# Side-chain replacements in a nanobody against an ABM domain-containing protein

The target is an ABM domain-containing protein, or one domain of it: MLTVLAEICIRPGRRNAVLRAIEELTPVVLAEEGCGSYQALIDHKAQTPWKQHSPHSIFMVEHWVSLRHLEQHQQASHMENHRAAIRDDVIDVKIFVLEPAVK

The starting binder is a nanobody (VHH): EVQVVESGGGLVQPGGSLRLSCAASGFSSGFENLIIGWYRQAPGNQHERVAIIVIKDFTKYPDSVKGRFTISRDNAKNTGYLQMNSLKSEDTAVYYCAARSVYDVSEEYWGQGTQVTVSS

Modelled complex:
Amino acid sequence: MLTVLAEICIRPGRRNAVLRAIEELTPVVLAEEGCGSYQALIDHKAQTPWKQHSPHSIFMVEHWVSLRHLEQHQQASHMENHRAAIRDDVIDVKIFVLEPAVK
Amino acid sequence: EVQVVESGGGLVQPGGSLRLSCAASGFSSGFENLIIGWYRQAPGNQHERVAIIVIKDFTKYPDSVKGRFTISRDNAKNTGYLQMNSLKSEDTAVYYCAARSVYDVSEEYWGQGTQVTVSS
């Protein structure tokens, strides 16, 4: 099982619009073959000194059965449409594809 | 304790119908936040997913059963259903219900399976 962590950096003022797009997308992704989970998260408002502050970011946490399933997801037409719809709102994307390291 | 239990399997003639039930209990999330899938396995084959229902009742089917099988759920009864119509001999398999939380992939549980046999 692969874990995907992503930070999507959004243009100020546009994060709620992108969140609504992801809310509409999420059921379609959850129904994909090999999708374990698909969840969008935002920075908690807590103001503590050890916490990174990321008010314009959306974080994705995903689980996929295999690299093949993740690659099929990346090529899916609903993902192409989604990326096109949000293109002008996204400043940067950092994607990490991870596997379990400690048992 | 989490439990997933299928029922409703049996013997049916080609062209007939069956309705399978999936009772899911003990999950920490509400039933409406579960993802419920129906899978089948014929001898010598791997599991094939034949229906899935996710959040907001979005559903998906493979071409092999699309138009003949319908997944649904009743959140008040903590029960999912698979309506199988126009059954064919190639639909003969053990059918499994799998349920998991959208919030935690580790909460995926499978029933013991129910036999469906389509034979003249």

The site spans a helical stretch of the target (Glu23 to Ala31), strand residues (Gly36 to Gln39, His63) and loop residues (Met1, Cys35). Both chains are numbered sequentially, without an antibody scheme.

All structures here are predicted, and the binding outcomes are computed from them, not measured. Each trial modifies the parent, meaning the best design so far.

## Trial 1: I52T + K60R

The binder's Ile52 and Lys60, in CDR2, both rest against target Ala31. What happens with a smaller, polar threonine and a bulkier arginine?

Prediction: The pair ranks far worse than the parent, with no reliable binding pose. Either replacement could disturb the fit around Ala31.

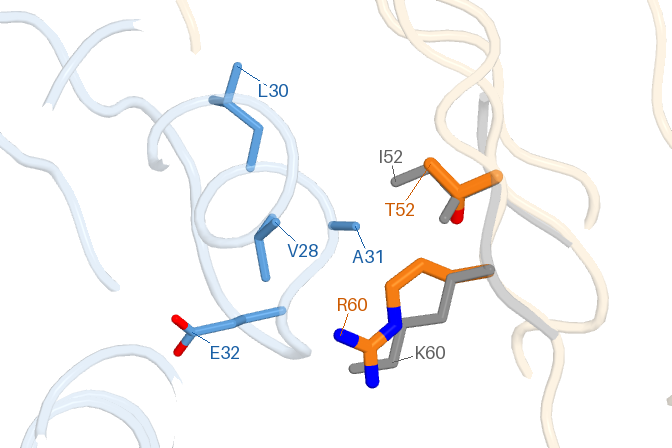
I52T + K60R overlaid on the parent's pose near target Ala31, with old side chains gray, new ones orange and target residues blue. Dashes in these pictures mark polar contacts in a single prediction; the description keeps to bonds found in a majority of the models.

## Trial 2: V54L + K60I

Val54 in CDR2 touches target Pro27 and Leu30, while binder Lys60 meets target Ala31. Do leucine and isoleucine suit this helix?

Prediction: Predicted affinity is lower. The binder's placement is uncertain, and the two effects cannot be separated.

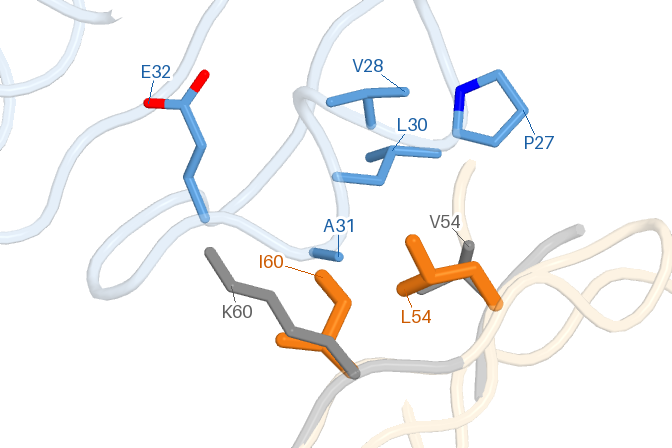
V54L + K60I on the parent's pose, beside target Pro27, Leu30 and Ala31.

## Trial 3: S29V + V54S

Ser29 in CDR1 has no steady target contact, whereas binder Val54 lies against target Pro27 and Leu30. What if they trade side chains?

Prediction: The swap is a large predicted loss and yields no dependable pose. Position 54, being at the interface, is the likelier cause.

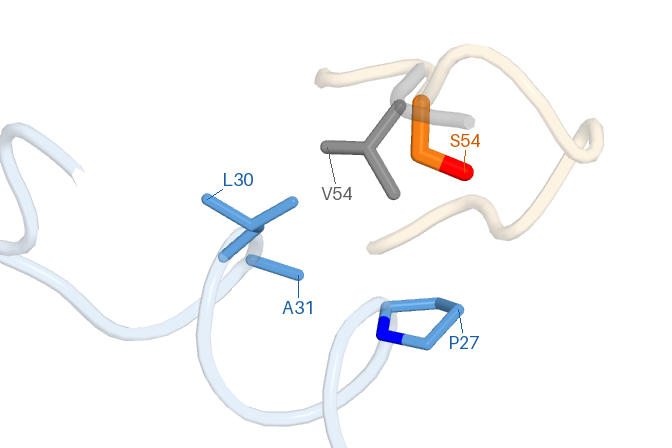
V54S superimposed on the parent's pose, facing target Pro27, Leu30 and Ala31.

## Trial 4: K56Y

Lys56 in CDR2 forms a salt bridge with target Glu23. How does an aromatic ring fare there?

Prediction: Tyrosine is computed to be strongly unfavorable, and no clear binding mode emerges. Losing the charge pair is a plausible reason.

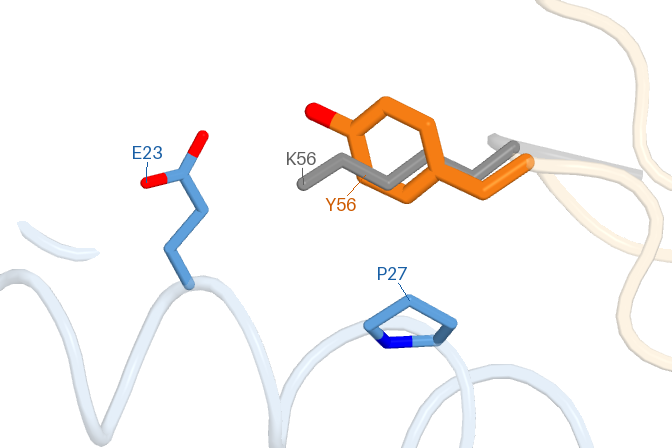
K56Y with target Glu23 and Pro27.

## Trial 5: K60M + V105T

Binder Lys60 touches target Ala31, and Val105 in CDR3 contacts target Gly36 and His63. What follows from removing the first's charge and giving the second a hydroxyl?

Prediction: By the model, this variant is far less likely to bind. It cannot be placed reliably, and either replacement may be responsible.

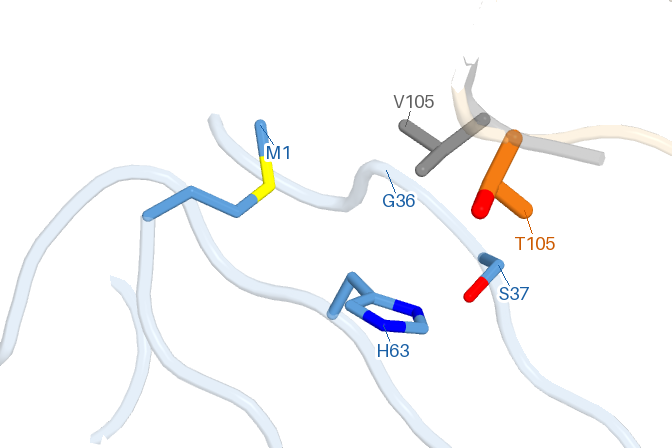
V105T among target Met1, Gly36, Ser37 and His63.

## Trial 6: V54S

Binder Val54 offers two methyl groups to the patch at target Pro27 and Leu30. What does serine do on its own?

Prediction: It ranks far worse, without a settled pose. V54S alone could therefore account for trial 3, probably by removing nonpolar contact.

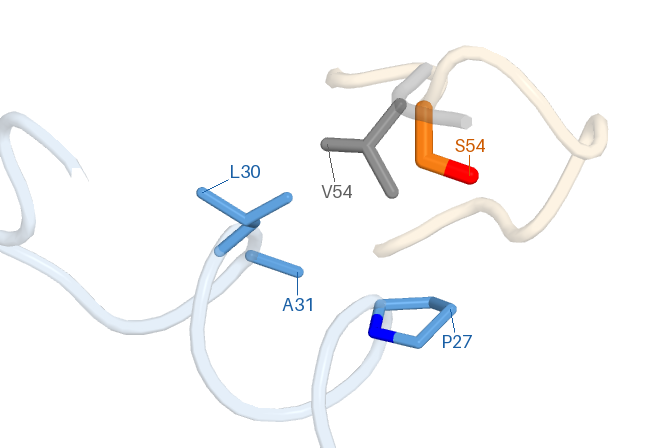
V54S alone, laid onto the parent's pose by target Pro27, Leu30 and Ala31.

## Trial 7: V102A

Val102 in CDR3 only grazes target Leu30 and Ser37. Does trimming it to alanine matter?

Prediction: Predicted affinity is higher, and V102A joins the parent. Alanine brushes the same residues plus target Tyr38. A smaller side chain may let the loop settle more easily, though these faint contacts explain little.

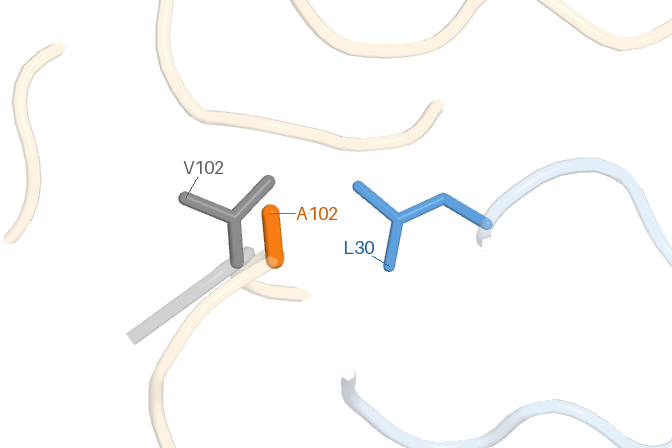
V102A next to target Leu30.

## Trial 8: V54I

In this parent, binder Val54 contacts target Pro27, Leu30 and Ala31. What does isoleucine, with the same branching and one more carbon, bring?

Prediction: A large predicted loss follows, leaving the pose unresolved. Space against the helix may be limited.

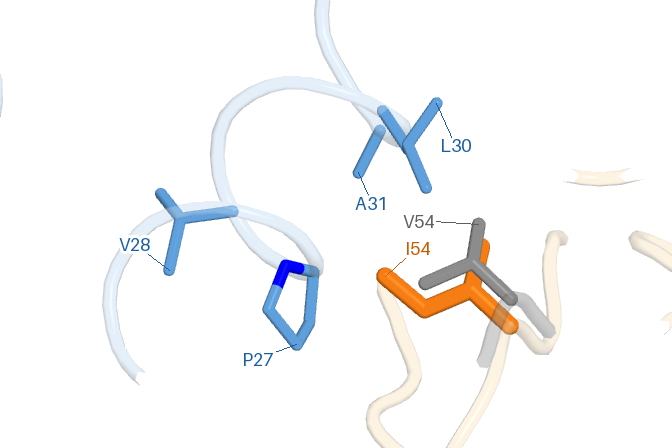
V54I with target Pro27, Val28, Leu30 and Ala31.

## Trial 9: K60V

Binder Lys60 leans on target Ala31. Is a short, hydrophobic valine a match for that alanine?

Prediction: Valine is computed to be unfavorable. It hardly reaches Ala31, and the salt bridge from binder framework Arg49 to target Glu33 disappears. Shorter reach may contribute.

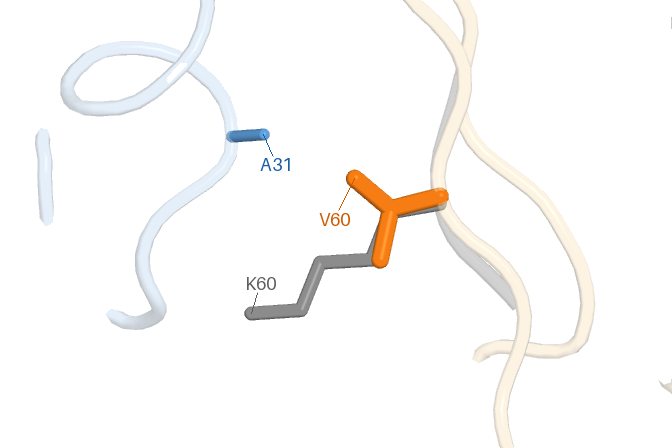
K60V beside target Ala31.

## Trial 10: K60M

Methionine is nearly as long as binder Lys60 but uncharged. How does it serve against target Ala31?

Prediction: It ranks far worse, with no trustworthy pose. Length alone seems insufficient, so lysine's charge may matter, although its contacts do not show why.

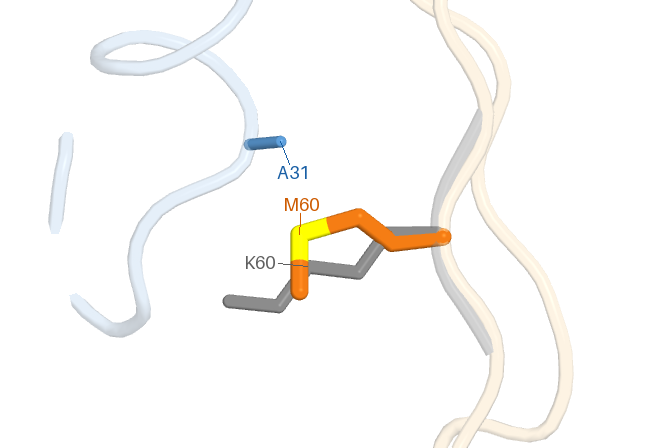
K60M overlaid on the parent's pose at target Ala31.

## Trial 11: K56I + A102Q

Binder Lys56 pairs with target Glu23 and touches Pro27, while binder Ala102 skims target Leu30, Ser37 and Tyr38. What do isoleucine and glutamine change?

Prediction: Predicted affinity is much lower, and the complex is poorly defined. The missing charge echoes trial 4, but glutamine could also crowd position 102.

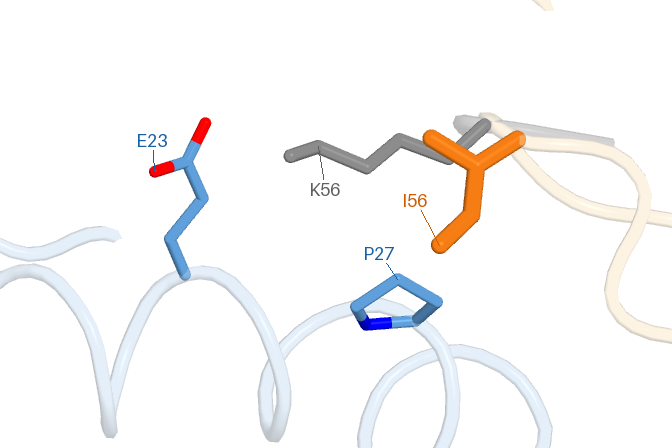
K56I near target Glu23 and Pro27.

## Trial 12: V54T

Binder Val54 sits against target Pro27, Leu30 and Ala31. What if one of its methyl groups becomes a hydroxyl?

Prediction: The result is a large predicted gain, and V54T is carried forward. Thr54 hydrogen-bonds to the backbone of target Pro27 while touching Leu30 and Ala31, and binder Ala102 now packs against target Leu30. Threonine probably works by adding a hydrogen bond within valine's shape. Serine has the hydroxyl without the bulk, while isoleucine and leucine are larger and lack it.

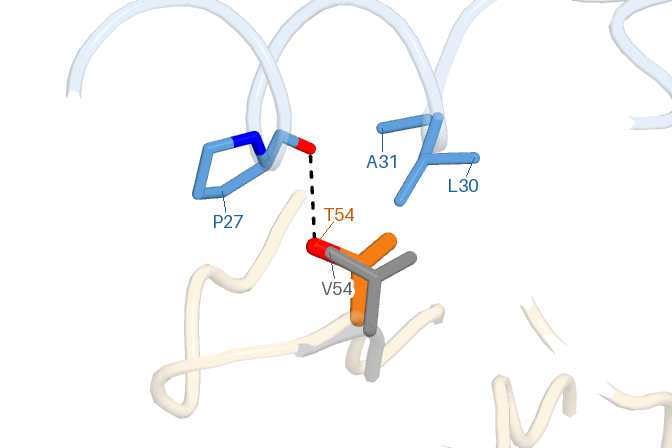
V54T facing target Pro27, Leu30 and Ala31.

## Trial 13: I35V + F58Y

Ile35 in CDR1 touches target Leu30, and Phe58 in CDR2 covers target Pro27, Val28 and Ala31. How do two conservative replacements fare together?

Prediction: The pair ranks better, and both enter the parent. Each keeps its contacts, and a backbone-to-backbone hydrogen bond appears between binder Ala102 and target Tyr38. A subtle shift in seating may explain this, but neither replacement can be credited alone.

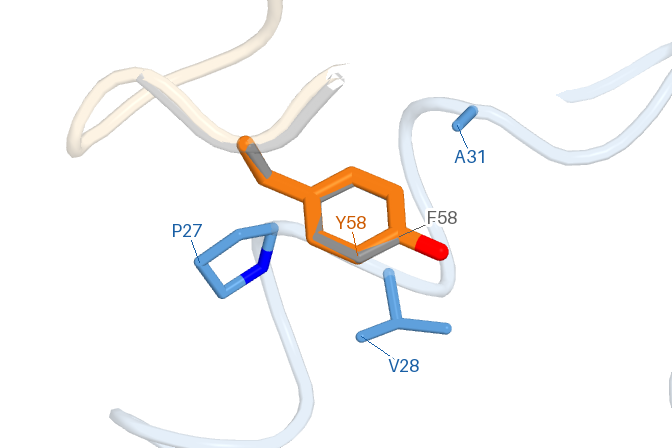
F58Y with target Pro27, Val28 and Ala31.

## Trial 14: R100L

Arg100 in CDR3 hydrogen-bonds to the target backbone at Leu30, Cys35 and Gly36. What is the effect of a nonpolar leucine?

Prediction: Binding becomes much less likely, by the model. The nanobody adopts a different pose, with its Leu100 against target His63. Leucine's side chain cannot donate hydrogen bonds, which suggests that arginine's bonds anchor the parent's orientation.

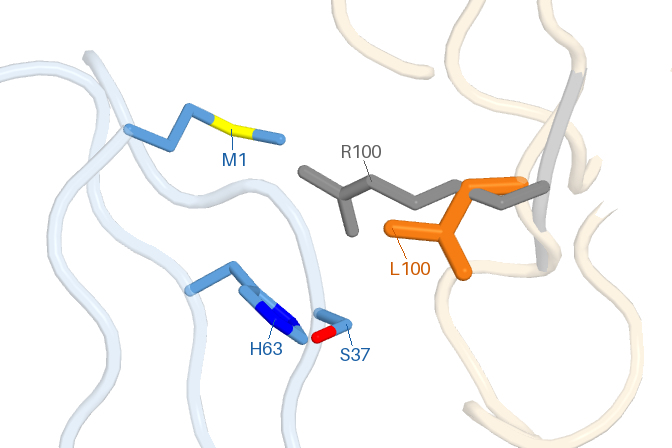
R100L near target Met1, Ser37 and His63, with the parent laid onto the new pose.

## Trial 15: S101G + Y103V

In CDR3, Ser101 lightly touches target Gly36, and Tyr103 rests on target Gln39. What happens when both shrink?

Prediction: The combination is computed to be highly unfavorable, and no convincing pose results. Glycine may loosen the loop, valine may miss Gln39, or both.

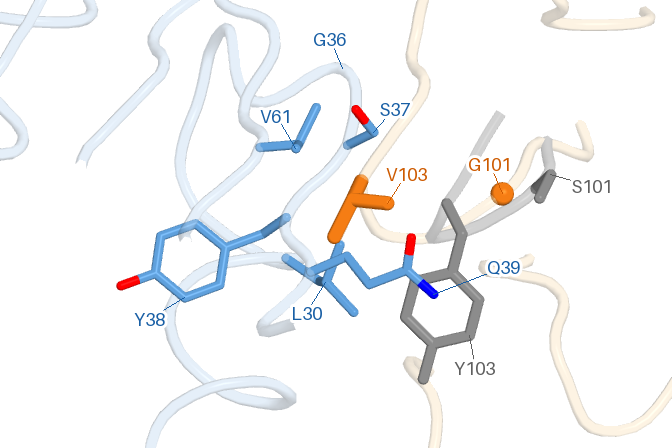
S101G + Y103V on the parent's pose, along target Gly36 to Gln39.

## Trial 16: Y58L

Binder Tyr58 spans target Pro27, Val28 and Ala31. How does leucine compare with the ring?

Prediction: Predicted affinity is lower, so tyrosine stays. Leucine keeps Pro27 and Val28 but loses Ala31, suggesting that a broad ring covers the helix better.

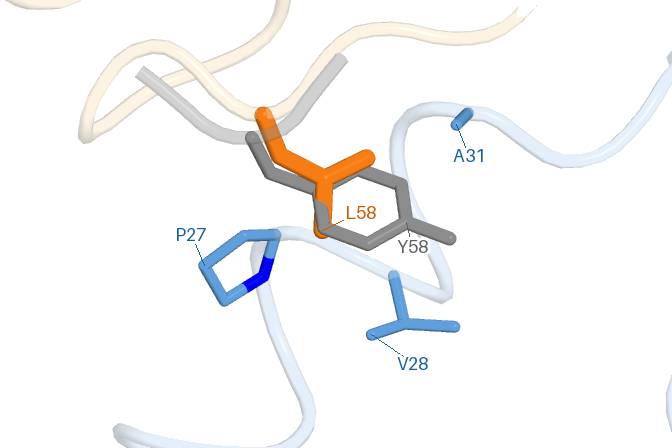
Y58L beside target Pro27, Val28 and Ala31.

## The resulting design

The best design carries I35V + V54T + F58Y + A102 from the V102A replacement. It ranks far better than the start, and its interface is confidently predicted.

Its sequence is: EVQVVESGGGLVQPGGSLRLSCAASGFSSGFENLVIGWYRQAPGNQHERVAIITIKDYTKYPDSVKGRFTISRDNAKNTGYLQMNSLKSEDTAVYYCAARSAYDVSEEYWGQGTQVTVSS

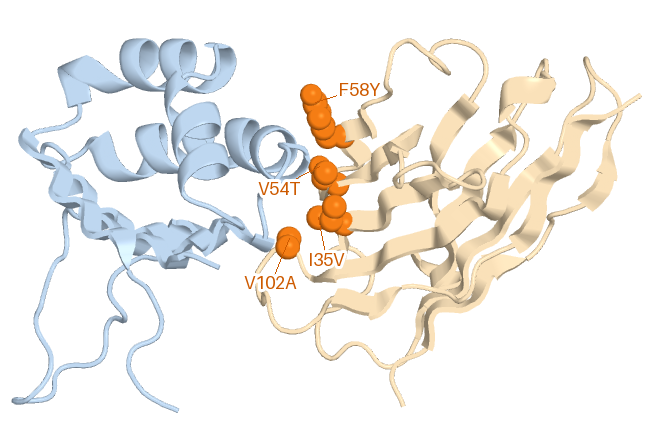
The whole final complex, with the target pale blue, the binder pale orange and side chains that differ from the start as orange spheres.

## What this target wants

Along the target helix, the predictions favor a closely fitted CDR2. Binder position 54 does best with threonine, which combines compact packing with a hydrogen bond to the backbone of target Pro27. Position 58 prefers an aromatic ring, and position 56 a lysine to pair with target Glu23. Lys60 outranks both single replacements tried. Binder Val35, Ile52 and Ile55 add nonpolar contact, and Arg49 bonds to the backbone of target Ala31, though none is tested alone.

Toward the strands, the predictions favor binder Arg100 for its hydrogen bonds to the target backbone, and a small Ala102 beside target Leu30 and Tyr38. Binder Tyr103 and Val105 extend the contact to target Gln39 and His63 respectively, but are only tested in paired replacements.

The predictions argue against serine or larger nonpolar residues at binder position 54, uncharged residues at 56 or 60, leucine at 58 or 100, and shrinking 101 and 103 together.